# Nanobody mutations against a bacterial ASCH domain-containing protein

Target, a bacterial ASCH domain-containing protein (possibly one domain of it): MDHGPDAMIALSIRQPYIELILRGIKKIEYRTRPTRRRERVYLYASTILADDPQSWAHLGLDPDELTRGRLVGTVEIVDCTGAPGDYQWRLARPERLAQPIRPLKRPQPMFFYPF

Starting nanobody (VHH): QVQLVESGGGLVQAGGSLRLSCAASRRFFGDHALAWFRQAPGKEREFVAKISWDGGSTTYGDSVKGRFTISRDNAEYLVYLQMDSLKPEDTAVYYCAATYEKLAGTKVSDYLYWGQGTQVTVSS

Folding the sequences together gives this model.
Amino acid sequence: MDHGPDAMIALSIRQPYIELILRGIKKIEYRTRPTRRRERVYLYASTILADDPQSWAHLGLDPDELTRGRLVGTVEIVDCTGAPGDYQWRLARPERLAQPIRPLKRPQPMFFYPF
Amino acid sequence: QVQLVESGGGLVQAGGSLRLSCAASRRFFGDHALAWFRQAPGKEREFVAKISWDGGSTTYGDSVKGRFTISRDNAEYLVYLQMDSLKPEDTAVYYCAATYEKLAGTKVSDYLYWGQGTQVTVSS
């Protein structure tokens, strides 16, 4: 596992929000904390679903059919704006992985190195 | 949790004007379209107007085109509906709604987040 300057970190996000990112629909990740990262990150699909997941099914975003517990794509963090407690992380150029990848290290709620 | 709050409703005479405001959560500014819908008693909720995330594109329902104007203030997290030349058939509860820009059409089912509504009553 490479933890040097080239190591890619993973960002943990709940479904269906990762699928919305991969489809280019969701471009802003809302967080209570800022980030200084301006780099490409893996998208790790959390095992915890978003609130009220049944309301998403009519959009083809059925939580029971979406991949969880895997790295599913990458995205670039390009900006962070906001105020304490209410930050917007701007995301760009999402890329879906050809196959979901099992992380080799224990996932964390926000950032973690998966390998 | 309250994410969209309408205000500015009330009673107005036909031919008058009214301006509705929607205070929207900061999470809707950057990749969400915002819209107004309305529901008259005994009727289904109908599309009134929508505005793109950057304010660059607007769409109006046929019954309000030329009389209503939607606008947004992204710095203050506000959306407005200016209603001019009001008619009794404009009487309804008016709802502010939000959805992701790429999902935003004119159907109720396109919108993911809704306010509680504000009553507008137009007397003859």

The target site comprised Y17, L20, S55 and W56 in helices, I28, Y30 and Q88 in strands, and G24 to K27, H58, L59 and D86 in loops. The nanobody met it with CDR1 and CDR3. Numbering is sequential along each chain and follows no antibody scheme.

All structures and binding outcomes here were computed, and none was measured. Each trial made one mutation in the working design, the best nanobody up to that point, and was compared with it.

## 1. L103->K

L103, in the binder's CDR3, packed against target I25. With lysine there, the modelled interaction became far weaker, and the mutation was discarded. No reliable pose emerged, so the new contacts were unknown. A charge was probably a poor match for the nonpolar isoleucine.

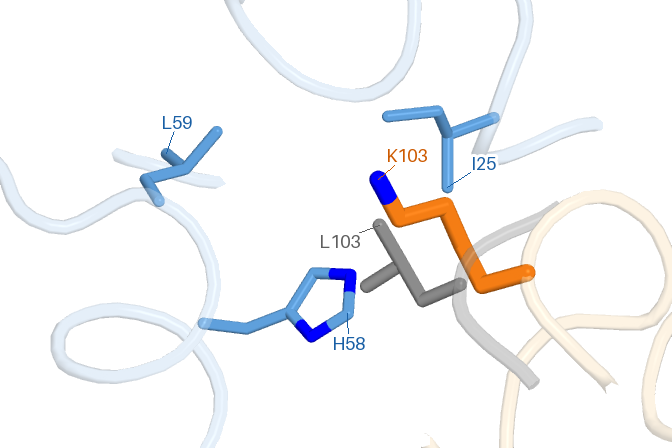
L103->K near target I25, H58 and L59, with the old side chain gray, the new one orange and target residues blue. Throughout, dashed lines are the polar contacts of just the one model drawn; the text follows the consensus of the predictions, so the two can differ.

## 2. S109->N

S109 in CDR3 hydrogen-bonded through its backbone to target H58. Asparagine left predicted binding about unchanged and was not adopted. N109 made the same bond, as might be expected of a contact that does not use the side chain.

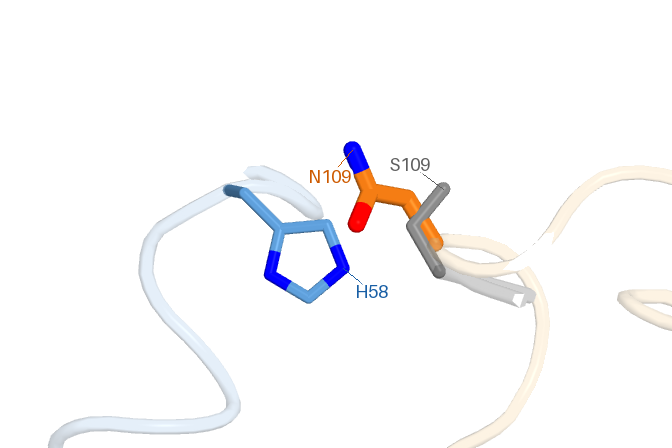
S109->N beside target H58.

## 3. K102->T

K102 in CDR3 also lay against target I25. The predicted effect of threonine was negative, so lysine stayed. T102 only grazed I25. Lysine has a long nonpolar stem beneath its charge, and the shorter threonine probably could not reach far enough to replace it.

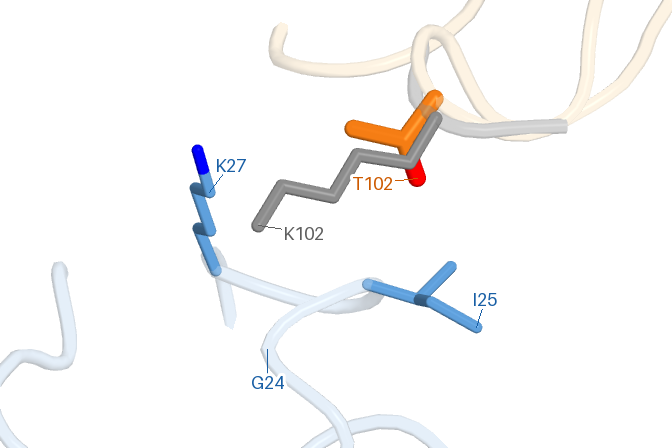
K102->T with target G24, I25 and K27.

## 4. D31->E

D31 in CDR1 hydrogen-bonded to target Y30 and the backbone of target K27 and I28, and rested on I28. The glutamate variant ranked about level with the working design and was not kept.

E31 preserved the backbone bonds and spread its packing across target K26, K27 and I28, but lost the bond to Y30. Elsewhere, binder K102 gained a hydrogen bond to the backbone of target G24. The gains and the loss may have offset each other.

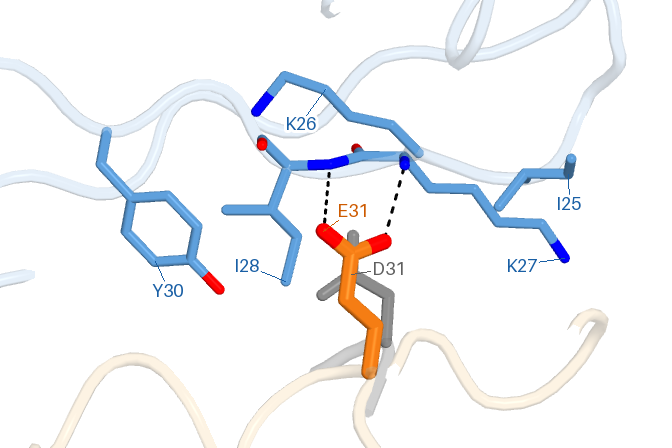
D31->E with target I25, K26, K27, I28 and Y30.

## 5. L103->V

Valine, smaller but still nonpolar, replaced the CDR3 leucine that packed on target I25. It was predicted to impair binding and was dropped. V103 touched both I25 and target L59, so the contacts alone did not explain the decline. Together with the lysine trial, this suggested that both nonpolar character and leucine's shape mattered.

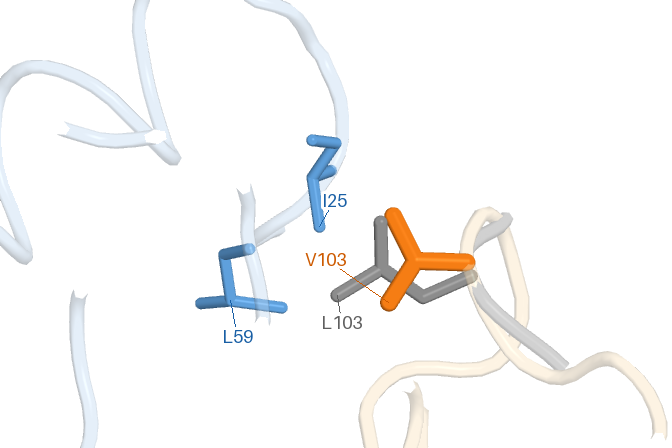
L103->V with target I25 and L59.

## 6. Y100->I

Y100 in CDR3 packed against target L20, I25 and K26. Isoleucine was predicted to destabilize the complex severely, and tyrosine was retained. The variant had no dependable pose. A compact, branched side chain probably could not cover the surface that the flat ring had spanned.

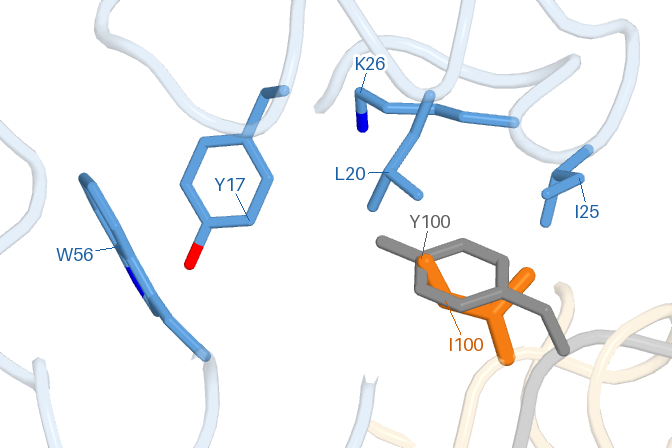
Y100->I with target Y17, L20, I25, K26 and W56.

## 7. K102->F

Phenylalanine took the place of the CDR3 lysine lying on target I25. This variant ranked far worse and was set aside. It could not be placed on the target with confidence. Since threonine had also fallen short, the position seemed to favor a long, flexible side chain, or perhaps the positive charge itself.

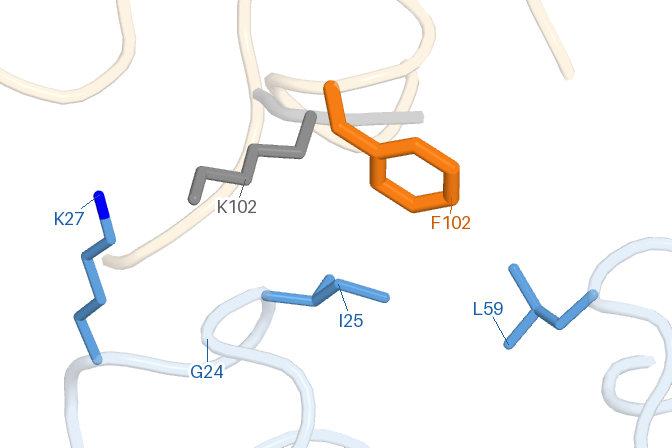
K102->F with target G24, I25, K27 and L59.

## 8. R26->L

R26 in CDR1 packed against target D86 and formed a salt bridge with it. Leucine had essentially no predicted effect, and the working design stood. L26 still touched D86, and its backbone hydrogen-bonded to target Q88. Either the salt bridge contributed little or the new bond compensated for it.

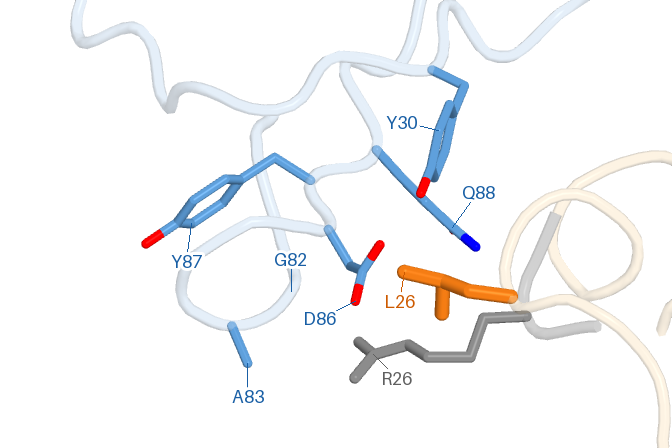
R26->L with nearby target residues including Y30, D86 and Q88.

## 9. Y100->D

Aspartate replaced the CDR3 tyrosine that covered target L20, I25 and K26. The predicted effect was strongly negative, and the mutation was rejected. No trustworthy pose was found. Although aspartate could in principle pair with K26, it offers little surface to L20 and I25. Both substitutions at this position pointed to a need for the large ring.

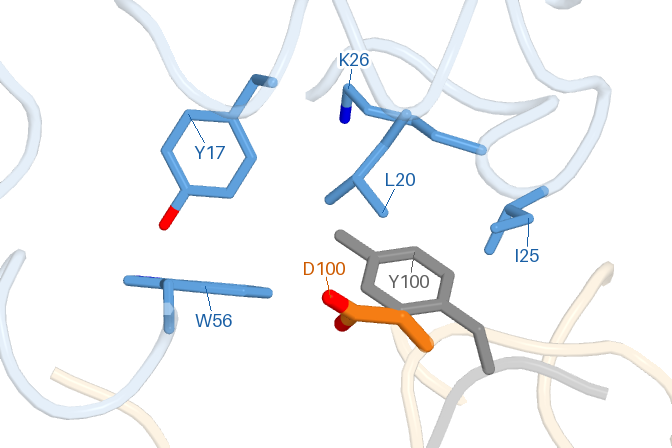
Y100->D laid onto the earlier design's pose, with target Y17, L20, I25, K26 and W56.

## 10. F28->E

F28 in CDR1 made only glancing contact with target Y30. The modelled interaction got weaker with glutamate, so phenylalanine remained. E28 actually packed against Y30, which left the contacts unable to account for the result. The phenyl ring may have helped to shape CDR1.

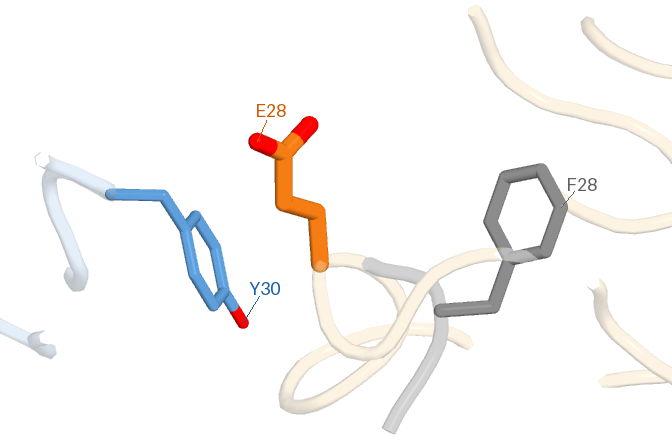
F28->E beside target Y30, with the old binder laid onto the new pose.

## 11. L112->M

L112 in CDR3 rested on target W56. Methionine was predicted to stabilize the complex, and this variant became the working design.

M112 kept the W56 contact and also reached target L59. Its longer, more flexible side chain probably fitted this nonpolar helix-and-loop surface better. Binder K102 gained a hydrogen bond to the backbone of target G24 as well, though that bond had appeared with D31->E without a net benefit.

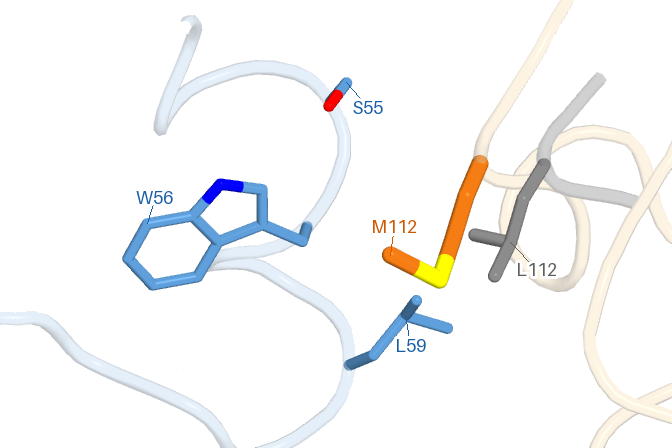
L112->M with target S55, W56 and L59.

## 12. S109->G

Glycine removed the side chain of the CDR3 serine whose backbone bonded to target H58. The modelled interaction held steady, and the mutation was not carried forward. G109 kept the bond. Serine, asparagine and glycine thus behaved alike, suggesting that the main chain did the work here.

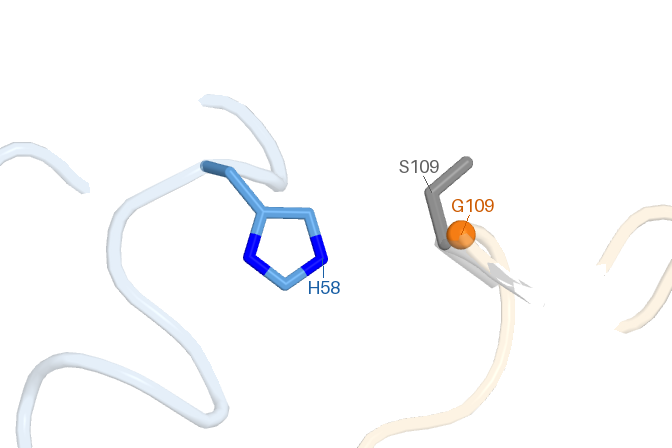
S109->G beside target H58.

## 13. R26->V

Valine replaced the CDR1 arginine that packed and formed a salt bridge with target D86. It was predicted to improve binding and joined M112 in the working design.

V26 still packed against D86 without the salt bridge, and the contacts gave no clear reason for the gain. A compact, β-branched residue may have steadied the loop. Leucine had been neutral here, although before M112 was present, so removing the charge was not evidently enough by itself.

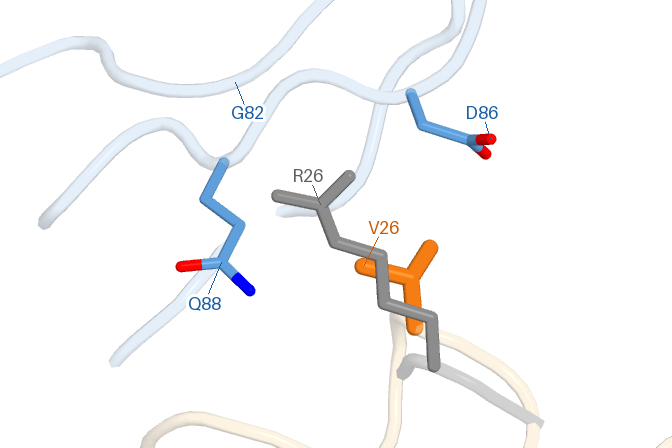
R26->V with target G82, D86 and Q88.

## 14. L34->M

L34 in CDR1 had no persistent contact with the target. The methionine variant ranked worse and was discarded. M34 made no lasting contact either, so the interface offered no explanation. This position usually faces the nanobody core, where a change could shift the support beneath CDR1.

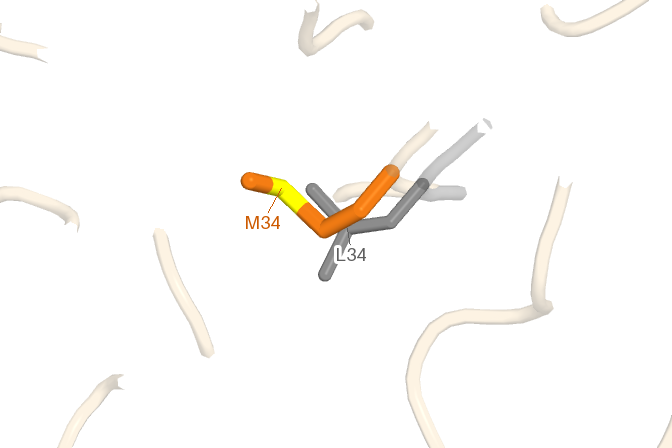
L34->M, with no target residue close enough to be drawn.

## 15. Y113->L

Y113 in CDR3 hydrogen-bonded to target Y17. Leucine was predicted to impair binding sharply and was not kept. L113 had no consistent target contact, while binder G30 gained a backbone hydrogen bond to target Y30. Losing the link to Y17 was a likely cause, although the mutation removed both hydroxyl and ring, so their roles could not be separated.

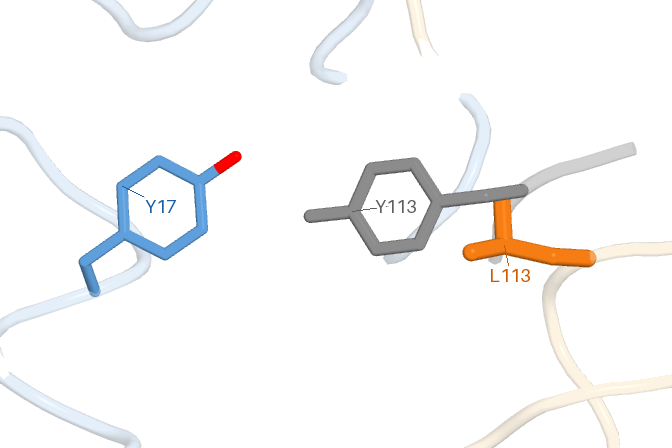
Y113->L beside target Y17.

## 16. F29->L

F29 in CDR1 hydrogen-bonded through its backbone to target Q88. With leucine the predicted effect was negative, and the working design was unchanged. L29 lost steady contact with the target, and binder V26 came away from target D86. Because leucine has the same backbone groups, the ring had probably held this stretch of loop in position.

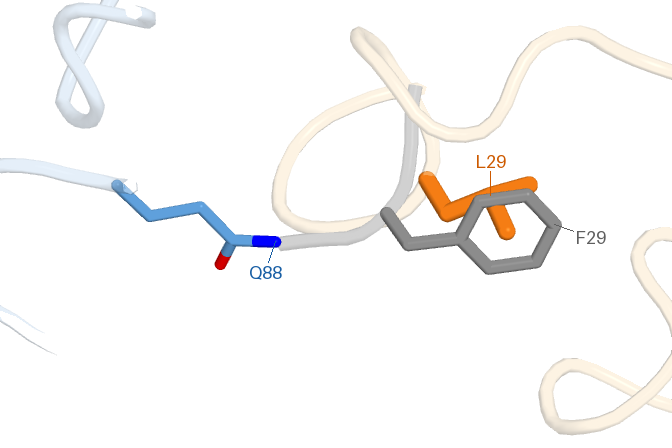
F29->L beside target Q88.

## 17. F28->A

Alanine replaced the CDR1 phenylalanine that brushed target Y30. The mutation was predicted to destabilize the complex and was dropped. A28 had no sustained target contact, though binder G30 gained a backbone hydrogen bond to target Y30. As glutamate had also ranked worse despite closer contact, F28 more likely served to support the loop than to grip the target.

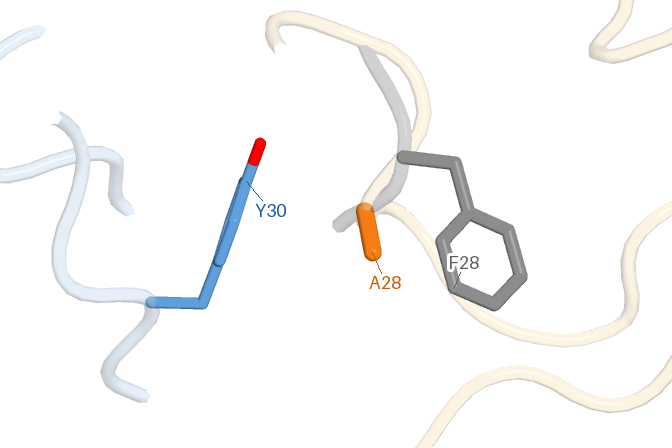
F28->A beside target Y30.

## The resulting design

The best design overall carried L112->M and R26->V. It ranked far better than the starting nanobody, and its interface was predicted with confidence.

Final nanobody: QVQLVESGGGLVQAGGSLRLSCAASVRFFGDHALAWFRQAPGKEREFVAKISWDGGSTTYGDSVKGRFTISRDNAEYLVYLQMDSLKPEDTAVYYCAATYEKLAGTKVSDYMYWGQGTQVTVSS

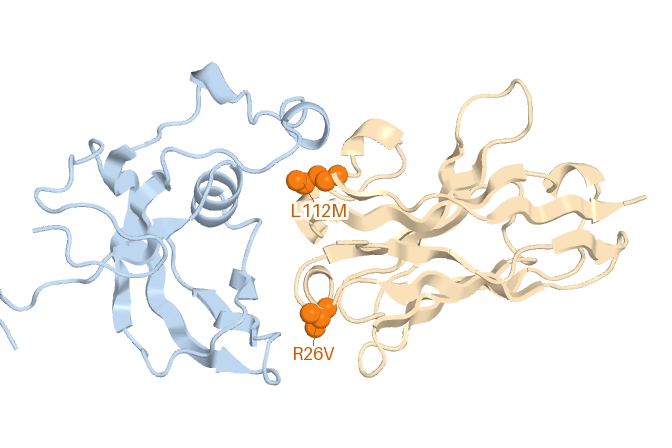
The final complex, with the target pale blue, the binder pale orange and the side chains that differ from the start as orange spheres.

## What the target wants from a binder

The predictions favored close nonpolar packing by CDR3 around target I25. That meant a broad ring at binder Y100, which also covered target L20 and K26, a long flexible side chain at K102, and leucine at 103. On target W56 and L59, methionine at binder 112 was preferred to leucine. Binder Y113 supplied a hydrogen bond to target Y17, while position 109 bonded to target H58 through its backbone and accepted serine, asparagine or glycine.

In CDR1, the predictions favored valine at 26 against target D86, with no need for a salt bridge. Aspartate or glutamate at 31 served to bond to the backbone of target K27 and I28. Binder R27 packed and made a backbone hydrogen bond with target Y30, but was never varied. F28, F29 and L34 were best left alone, probably because they supported the loop.

The largest predicted losses, and so the changes most worth avoiding, came from replacing the tyrosine at binder 100 or 113, putting phenylalanine at 102, or putting lysine at 103. Shorter side chains at 102 and 103 were also disfavored, and an added contact did not by itself mean stronger predicted binding.